# Minibinder design against a Mesorhizobium plasmid stabilization protein

The target is a plasmid stabilization protein from Mesorhizobium.

Target sequence: MSYRVFFSRSAEEDFLSIIDFIAADNPARAFSFVDDLQRRVVELLAAFPKSGRSYGSFRYTVFGNYVVAYDIDETSKAVYVLLVSEGHRLWREVLDGRT

Starting binder: KKKKKKDDDYWVYTVGDNDDDLIGYLKHQKKIVGHILKRMYENGDGDDDDFEEVIKDYVEHVGKRVPDNEISRKRIKEIEEELKEFVKELKKRQ

A model of the two together, with the target as the first chain:
């Protein structure tokens, strides 16, 4: 069973912010880093969307230093990634504000 | 309580094996690379070789991610040329 994984506009903006941070030091590597992160997110969540920890009606999981928060729509078999944040940030408050 | 309205959002792409997912993935990653190239230009970072390296990294990276078929190769080549033209246009606007 495989879910389709979608990234919200806000999550896309989160990736662009990560790009800006990395590209300040290493622009040639910023693309591959974010693409690798997105791929790992899709690979895990397409196969095992329920493996993330609960946060209210949402779930989250960790990839290195990044927290990825998402929602599962069982009717459409889709995962919606709502936030990508460094784990030390107050990402729960940010997620609550987006939802 | 979450309130995600599908009608109100820019949608979301996914990475998958079908043609629609492939096209969406390539478009999204082109957007990311375009963002990097624009920031490099705005900051005065990098020479022509550095811009070419960023585009080369895109082509190599996405080429490994997608199925090796005629549709993928054609679209990647088209995007590569679009990114090269984008860089030329950035530099003309000095």
């Amino acid at each position: 069973m495989s879910y389709r994984v979608f990234f919200s506009r806000s999550a896309e903006e989160d990736f662009l912010s990560i790009i800006d941070f990395i590209a300040a030091d290493n622009p040639a590597r910023a693309f591959s880093f974010v693409d690798d992160l997105q791929r790992r997110v899709v690979e895990l969540l397409a196969a095992f969307p329920k493996s993330g920890r609960s946060y209210g009606s949402f779930r989250y999981t960790v990839f290195g230093n990044y927290v990825v928060a998402y929602d599962i729509d069982e009717t459409s078999k889709a995962v919606y990634v709502l936030l990508v944040s460094e784990g030390h940030r107050l990402w729960r408050e940010v997620l609550d504000g987006r939802t | 309580k979450k309130k995600k309205k599908k009608d109100d959002d820019y949608w979301v792409y996914t990475v998958g094996d079908n043609d629609d997912d492939l096209i969406g993935y390539l478009k999204h990653q082109k957007k990311i690379v375009g963002h990097i190239l624009k920031r490099m230009y705005e900051n005065g970072d990098g020479d022509d070789d550095d811009f070419e390296e960023v585009i080369k990294d895109y082509v190599e990276h996405v080429g490994k991610r997608v199925p090796d078929n005629e549709i993928s190769r054609k679209r990647i080549k088209e995007i590569e040329e679009e990114l090269k033209e984008f860089v030329k246009e950035l530099k003309k606007r000095q």

All structures and outcomes here are computed by a prediction model, not measured, and real binding may differ.

(1) Y10R and R39Q change binder strand residue Tyr10, which has no steady target contact, and first-helix Arg39, which forms a salt bridge with target Asp20. The pair is predicted to weaken binding, so the starting design remains the incumbent. The variant has no reliable pose. Losing the salt bridge may matter, but the two effects cannot be separated.

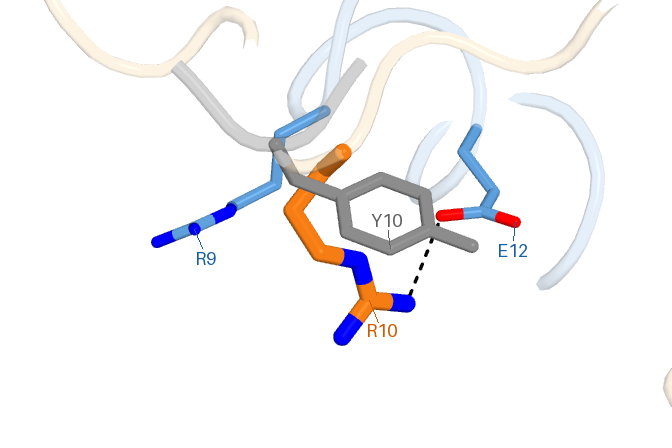
Y10R near target Arg9 and Glu12, with the old side chain gray, the new one orange and target residues blue. Throughout, dashed lines are the polar contacts of just the one model drawn; a bond that most other predictions lack is treated as absent in the text.

(2) K4Y replaces a lysine in the binder's N-terminal loop that makes no steady contact. The variant likely ranks alongside the incumbent and is not kept. Tyr4 packs against target Phe58, Asp71, Tyr80 and Leu82 and hydrogen-bonds to Asp71, but binder Lys2 loses its salt bridge to Asp71, perhaps offsetting the gain.

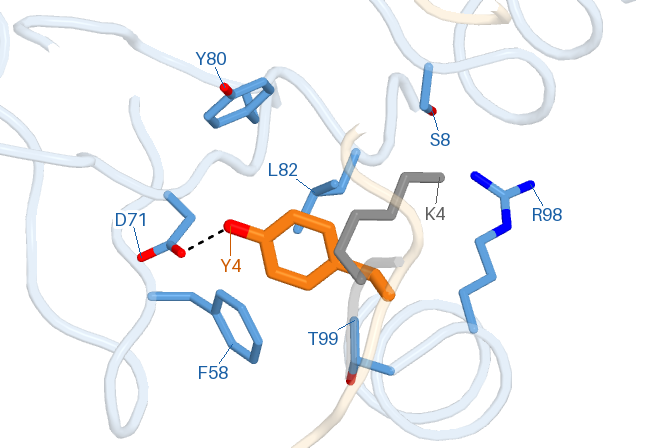
K4Y with target Phe58, Asp71, Tyr80 and Leu82.

(3) Y58F removes the hydroxyl from second-helix Tyr58 of the binder, which rests on target Phe31. The binder is expected to bind about as before, and Tyr58 stays. Phenylalanine makes the same contact, suggesting that the hydroxyl contributes little.

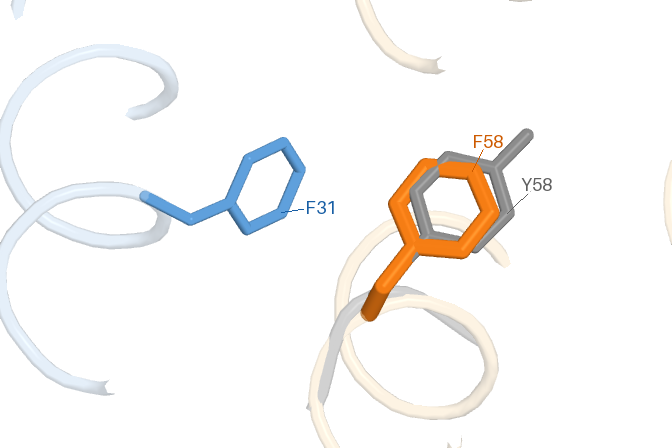
Y58F with target Phe31.

(4) Y58I puts a branched aliphatic side chain in place of that same ring against target Phe31. Per the model, it greatly enhances recognition, and the variant becomes the incumbent. Ile58 still packs on Phe31, so the contacts do not explain the gain. Since phenylalanine changed little, a smaller, nonaromatic shape may fit better here.

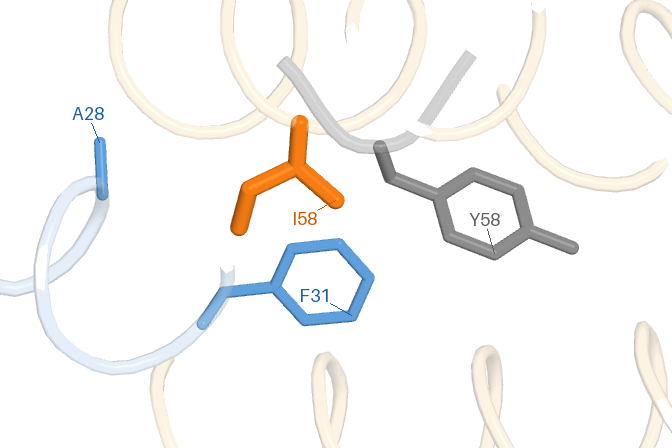
Y58I with target Ala28 and Phe31.

(5) K1P and R39M replace binder Lys1, which has no steady contact, and Arg39, the partner of target Asp20. Predicted affinity is much lower, and both are dropped. Pro1 only grazes target Thr99, while Met39 packs on target Asp20 and Ala23 but cannot pair charges. Both variants lacking Arg39 fare worse, which points to its salt bridge, though each carries another mutation.

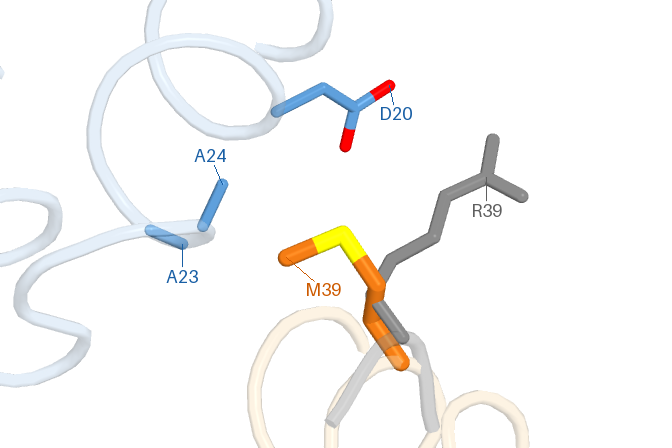
R39M with target Asp20, Ala23 and Ala24.

(6) V12Q changes a binder strand residue that only brushes target Val5. Once it is in place, the modelled binder holds the target more tightly, making this the incumbent. Gln12 packs on target Phe6, and its longer reach may suit this strand, even though binder Lys31 loses its salt bridge to target Glu12.

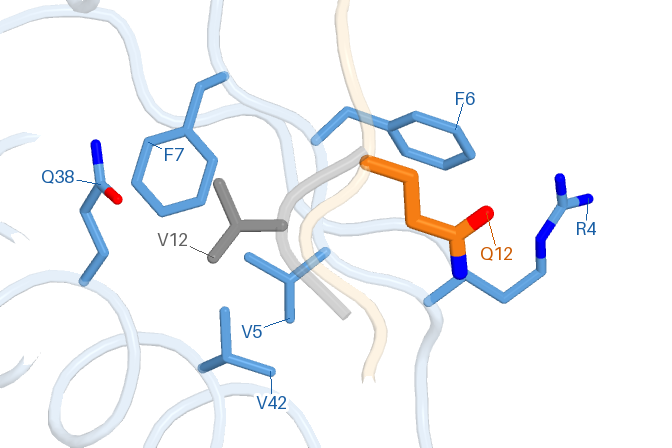
V12Q with target Arg4, Val5, Phe6 and Phe7.

(7) K4V shortens binder Lys4, which in the incumbent lies against target Tyr80. The mutation leaves predicted binding about as it is and is not kept. Val4 has no steady contact, so the lysine's packing appears dispensable.

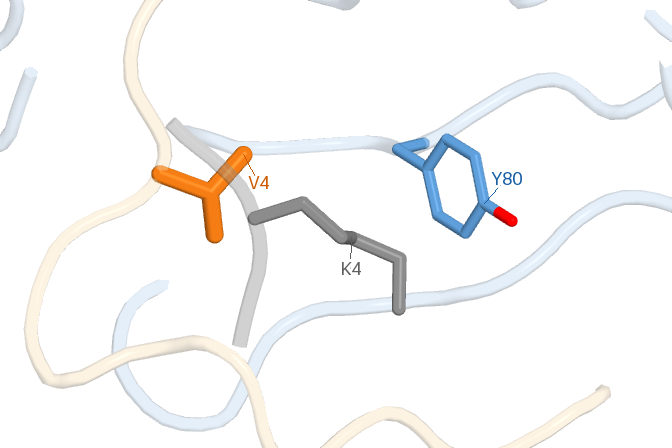
K4V with target Tyr80.

(8) K5Y and Q29K replace binder loop residue Lys5, which has no steady contact, and first-helix Gln29, which packs on target Phe31 and hydrogen-bonds to Asp35 and Gln38. The variant likely ranks above the incumbent, and both mutations are carried forward. Tyr5 hydrogen-bonds to target Asp71 and packs on it and Leu82. Lys29 keeps the Phe31 and Gln38 contacts and forms a salt bridge with Asp35. Either the new packing or the charge pair could be responsible.

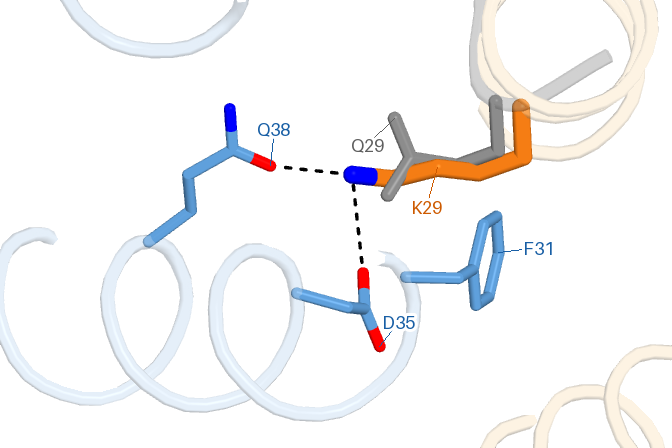
Q29K with target Phe31, Asp35 and Gln38.

(9) W11V shrinks binder strand residue Trp11, which packs on target Phe7, Glu12 and Gln38 and shares a backbone hydrogen bond with Phe7. The binder is expected to bind much as before, and Trp11 stays. Val11 keeps only the backbone bond, while binder Tyr13 gains one with target Val5. Strand pairing may matter more here than the large ring.

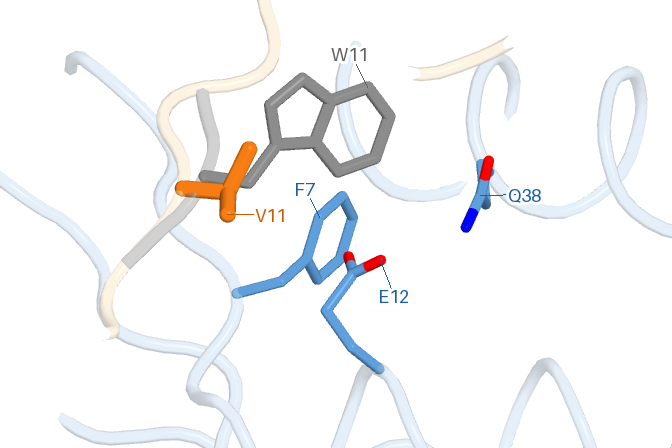
W11V with target Phe7, Glu12 and Gln38.

(10) Y13L changes binder Tyr13, just past the strand, which packs on target Phe7, Gln38, Arg39 and Val42 and hydrogen-bonds to Asp35. Per the model, recognition is severely impaired, and the incumbent stands. Leu13 retains Phe7, Gln38 and Val42 but reaches neither charged residue. The site seems to need tyrosine's length and polar tip as well as hydrophobic bulk.

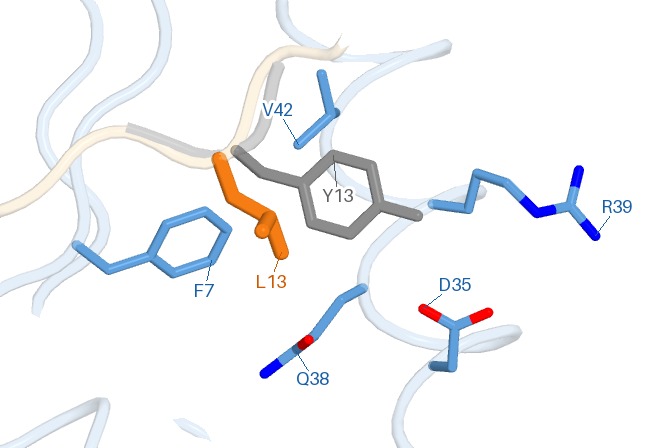
Y13L with target Phe7, Asp35, Gln38, Arg39 and Val42.

(11) I32R and D57E alter binder first-helix Ile32, which packs on target Phe31, and second-helix Asp57, which packs on target Ala28. Predicted affinity is higher, and the variant becomes the incumbent. Arg32 still lies on Phe31 while adding a salt bridge to target Glu12 and a hydrogen bond to Gln38. Glu57 keeps the Ala28 contact. Arginine's nonpolar stem and charged tip plausibly suit this mixed surface, but its share is not isolated.

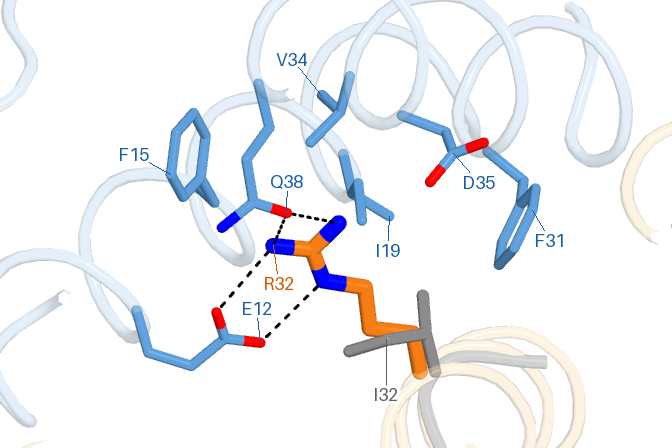
I32R with target Glu12, Phe31 and Gln38.

(12) R32I and H35E replace binder Arg32, which contacts target Glu12, Phe31 and Gln38, and first-helix His35, which packs on target Leu16 and Asp20 and hydrogen-bonds to Asp20. With both in place, the modelled binder holds the target far more loosely, and neither is kept. Ile32 retains only Phe31, and Glu35 makes no steady contact, perhaps because Asp20 repels it. Both losses may contribute.

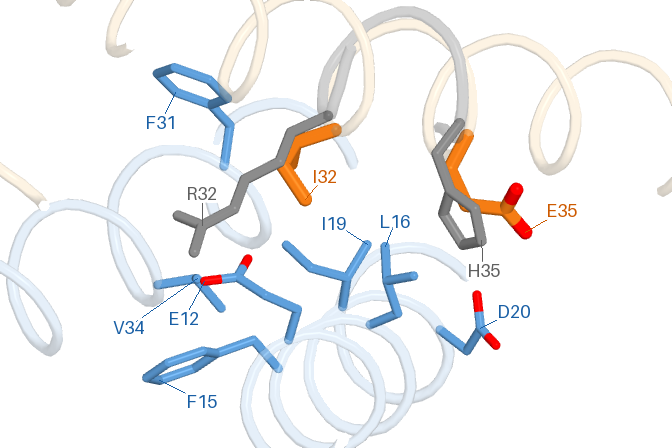
R32I and H35E with target Glu12, Leu16, Asp20 and Phe31.

(13) K4R and D8E change binder loop residues Lys4, which now grazes target Asp71, and Asp8, which has a backbone hydrogen bond with target Arg9. The pair leaves predicted binding about the same and is set aside. Neither new residue makes a steady contact, so the old contacts appear to add little.

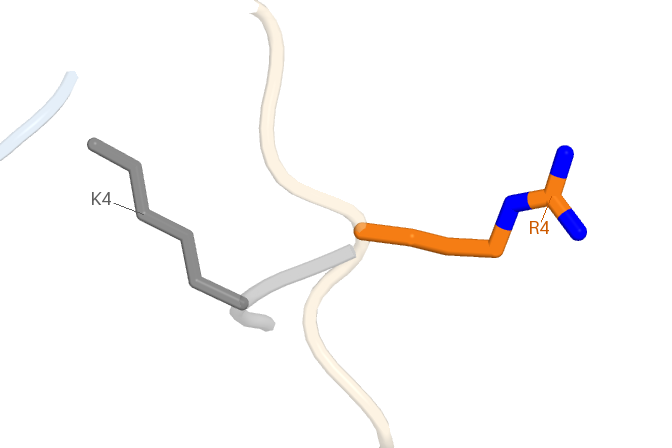
K4R, with the old binder laid onto the new pose and no target residue close enough to draw.

(14) Y5S and I36L replace binder Tyr5, which hydrogen-bonds to target Asp71 and packs on it, Tyr80 and Leu82, and first-helix Ile36, which packs on target Ile19, Pro27 and Phe31. The variant likely ranks alongside the incumbent and is not kept. Ser5 loses steady contact, and Leu36 keeps Ile19 and Pro27. Unless the effects cancel, Tyr5 is dispensable, hinting that Lys29 mattered more in variant 8.

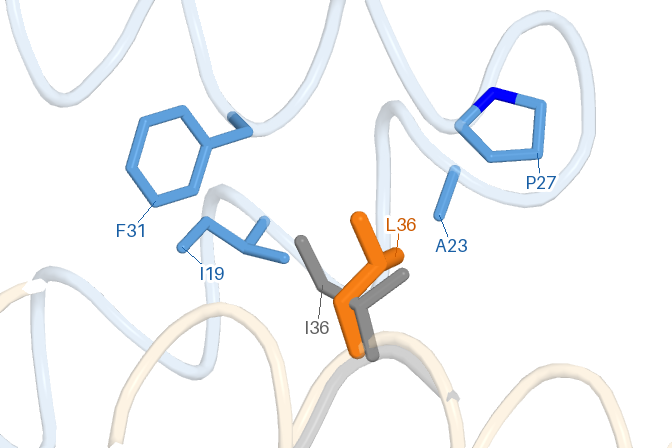
I36L with target Ile19, Pro27 and Phe31.

(15) K1N changes the binder's first residue, which has no steady contact. The binder is expected to bind as before, and Lys1 stays. Asn1 also makes no steady contact, consistent with a terminus outside the interface.

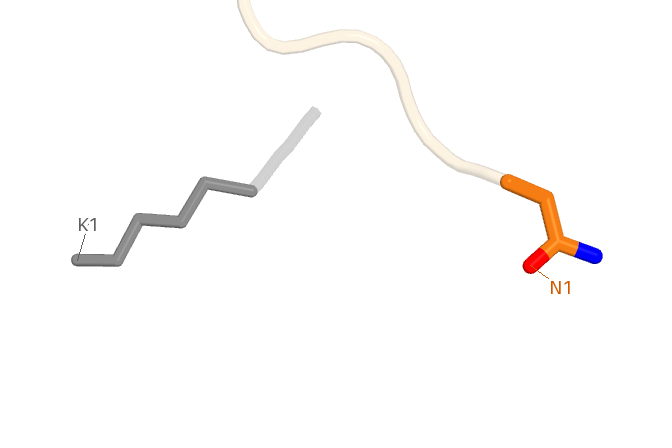
K1N, with the old binder laid onto the new pose and no target residue near enough to show.

(16) Y10T and W11N shrink adjacent binder strand residues. Tyr10 now packs on target Phe6, Phe7, Ser8, Tyr80 and Leu82, while Trp11 packs on Phe7 and pairs with its backbone. Per the model, the mutations probably impair recognition, and they are dropped. Thr10 touches only Phe7, and Asn11 keeps only the backbone bond. As valine was tolerated at position 11, losing Tyr10 is the likelier cause, though asparagine also suits strands less well.

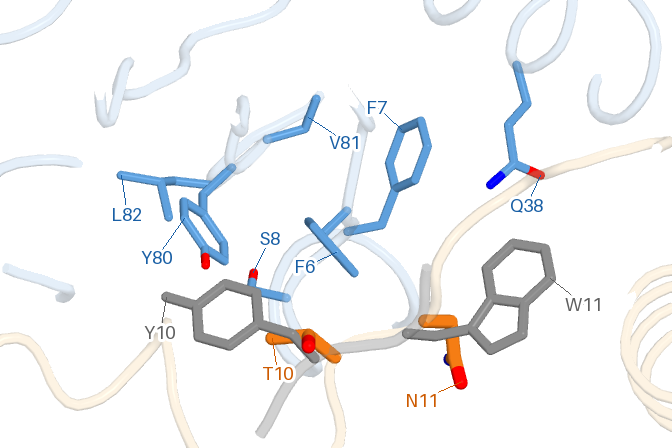
Y10T and W11N with target Phe6, Phe7, Ser8, Tyr80 and Leu82.

(17) D45R reverses the charge of a binder loop residue that has no steady contact. Predicted affinity is about the same, and the incumbent stands. Arg45 hydrogen-bonds to the backbone of target Ala23 and Ala24 and packs on Pro27, but these contacts may be too peripheral to help.

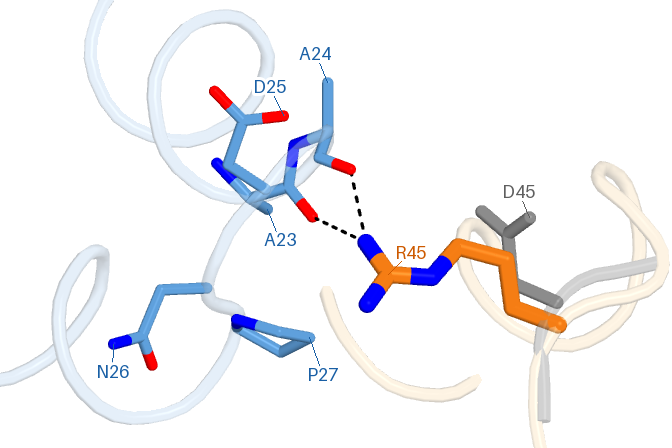
D45R with target Ala23, Ala24 and Pro27.

The best design is variant 11, carrying K5Y, V12Q, Q29K, I32R, D57E and Y58I. It ranks far above the start, with a confidently predicted interface.

Final binder: KKKKYKDDDYWQYTVGDNDDDLIGYLKHKKKRVGHILKRMYENGDGDDDDFEEVIKEIVEHVGKRVPDNEISRKRIKEIEEELKEFVKELKKRQ

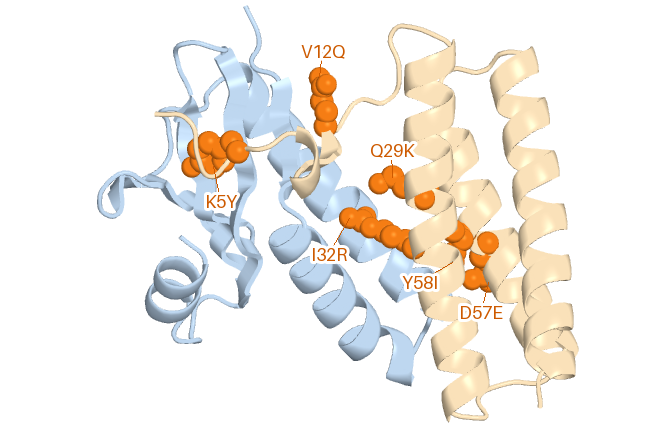
The final complex, with the target pale blue, the binder pale orange and side chains that differ from the start as orange spheres.

The predictions favor a binder that pairs its backbone with the target strand from Val5 to Arg9 and covers the neighboring helices. Along that strand, they favor tyrosine at binder positions 10 and 13 and glutamine at 12, while position 11 accepts tryptophan or valine. Target Phe31 anchors a nonpolar patch covered by binder Val33, Ile36, Ile58 and Val62, with isoleucine strongly preferred to an aromatic ring at 58.

Around that patch, the predictions favor basic or hydrogen-bonding side chains facing the target's acids: binder Lys29 toward Asp35, Arg32 toward Glu12, and His35 and Arg39 toward Asp20. Evidence for these comes from paired mutations. The changes to avoid are leucine at 13 and, less certainly, loss of the charge at 39, an acid at 35, and small polar residues at 10 and 11 together. Extra contacts from binder loop positions 4 and 45 bring no predicted gain.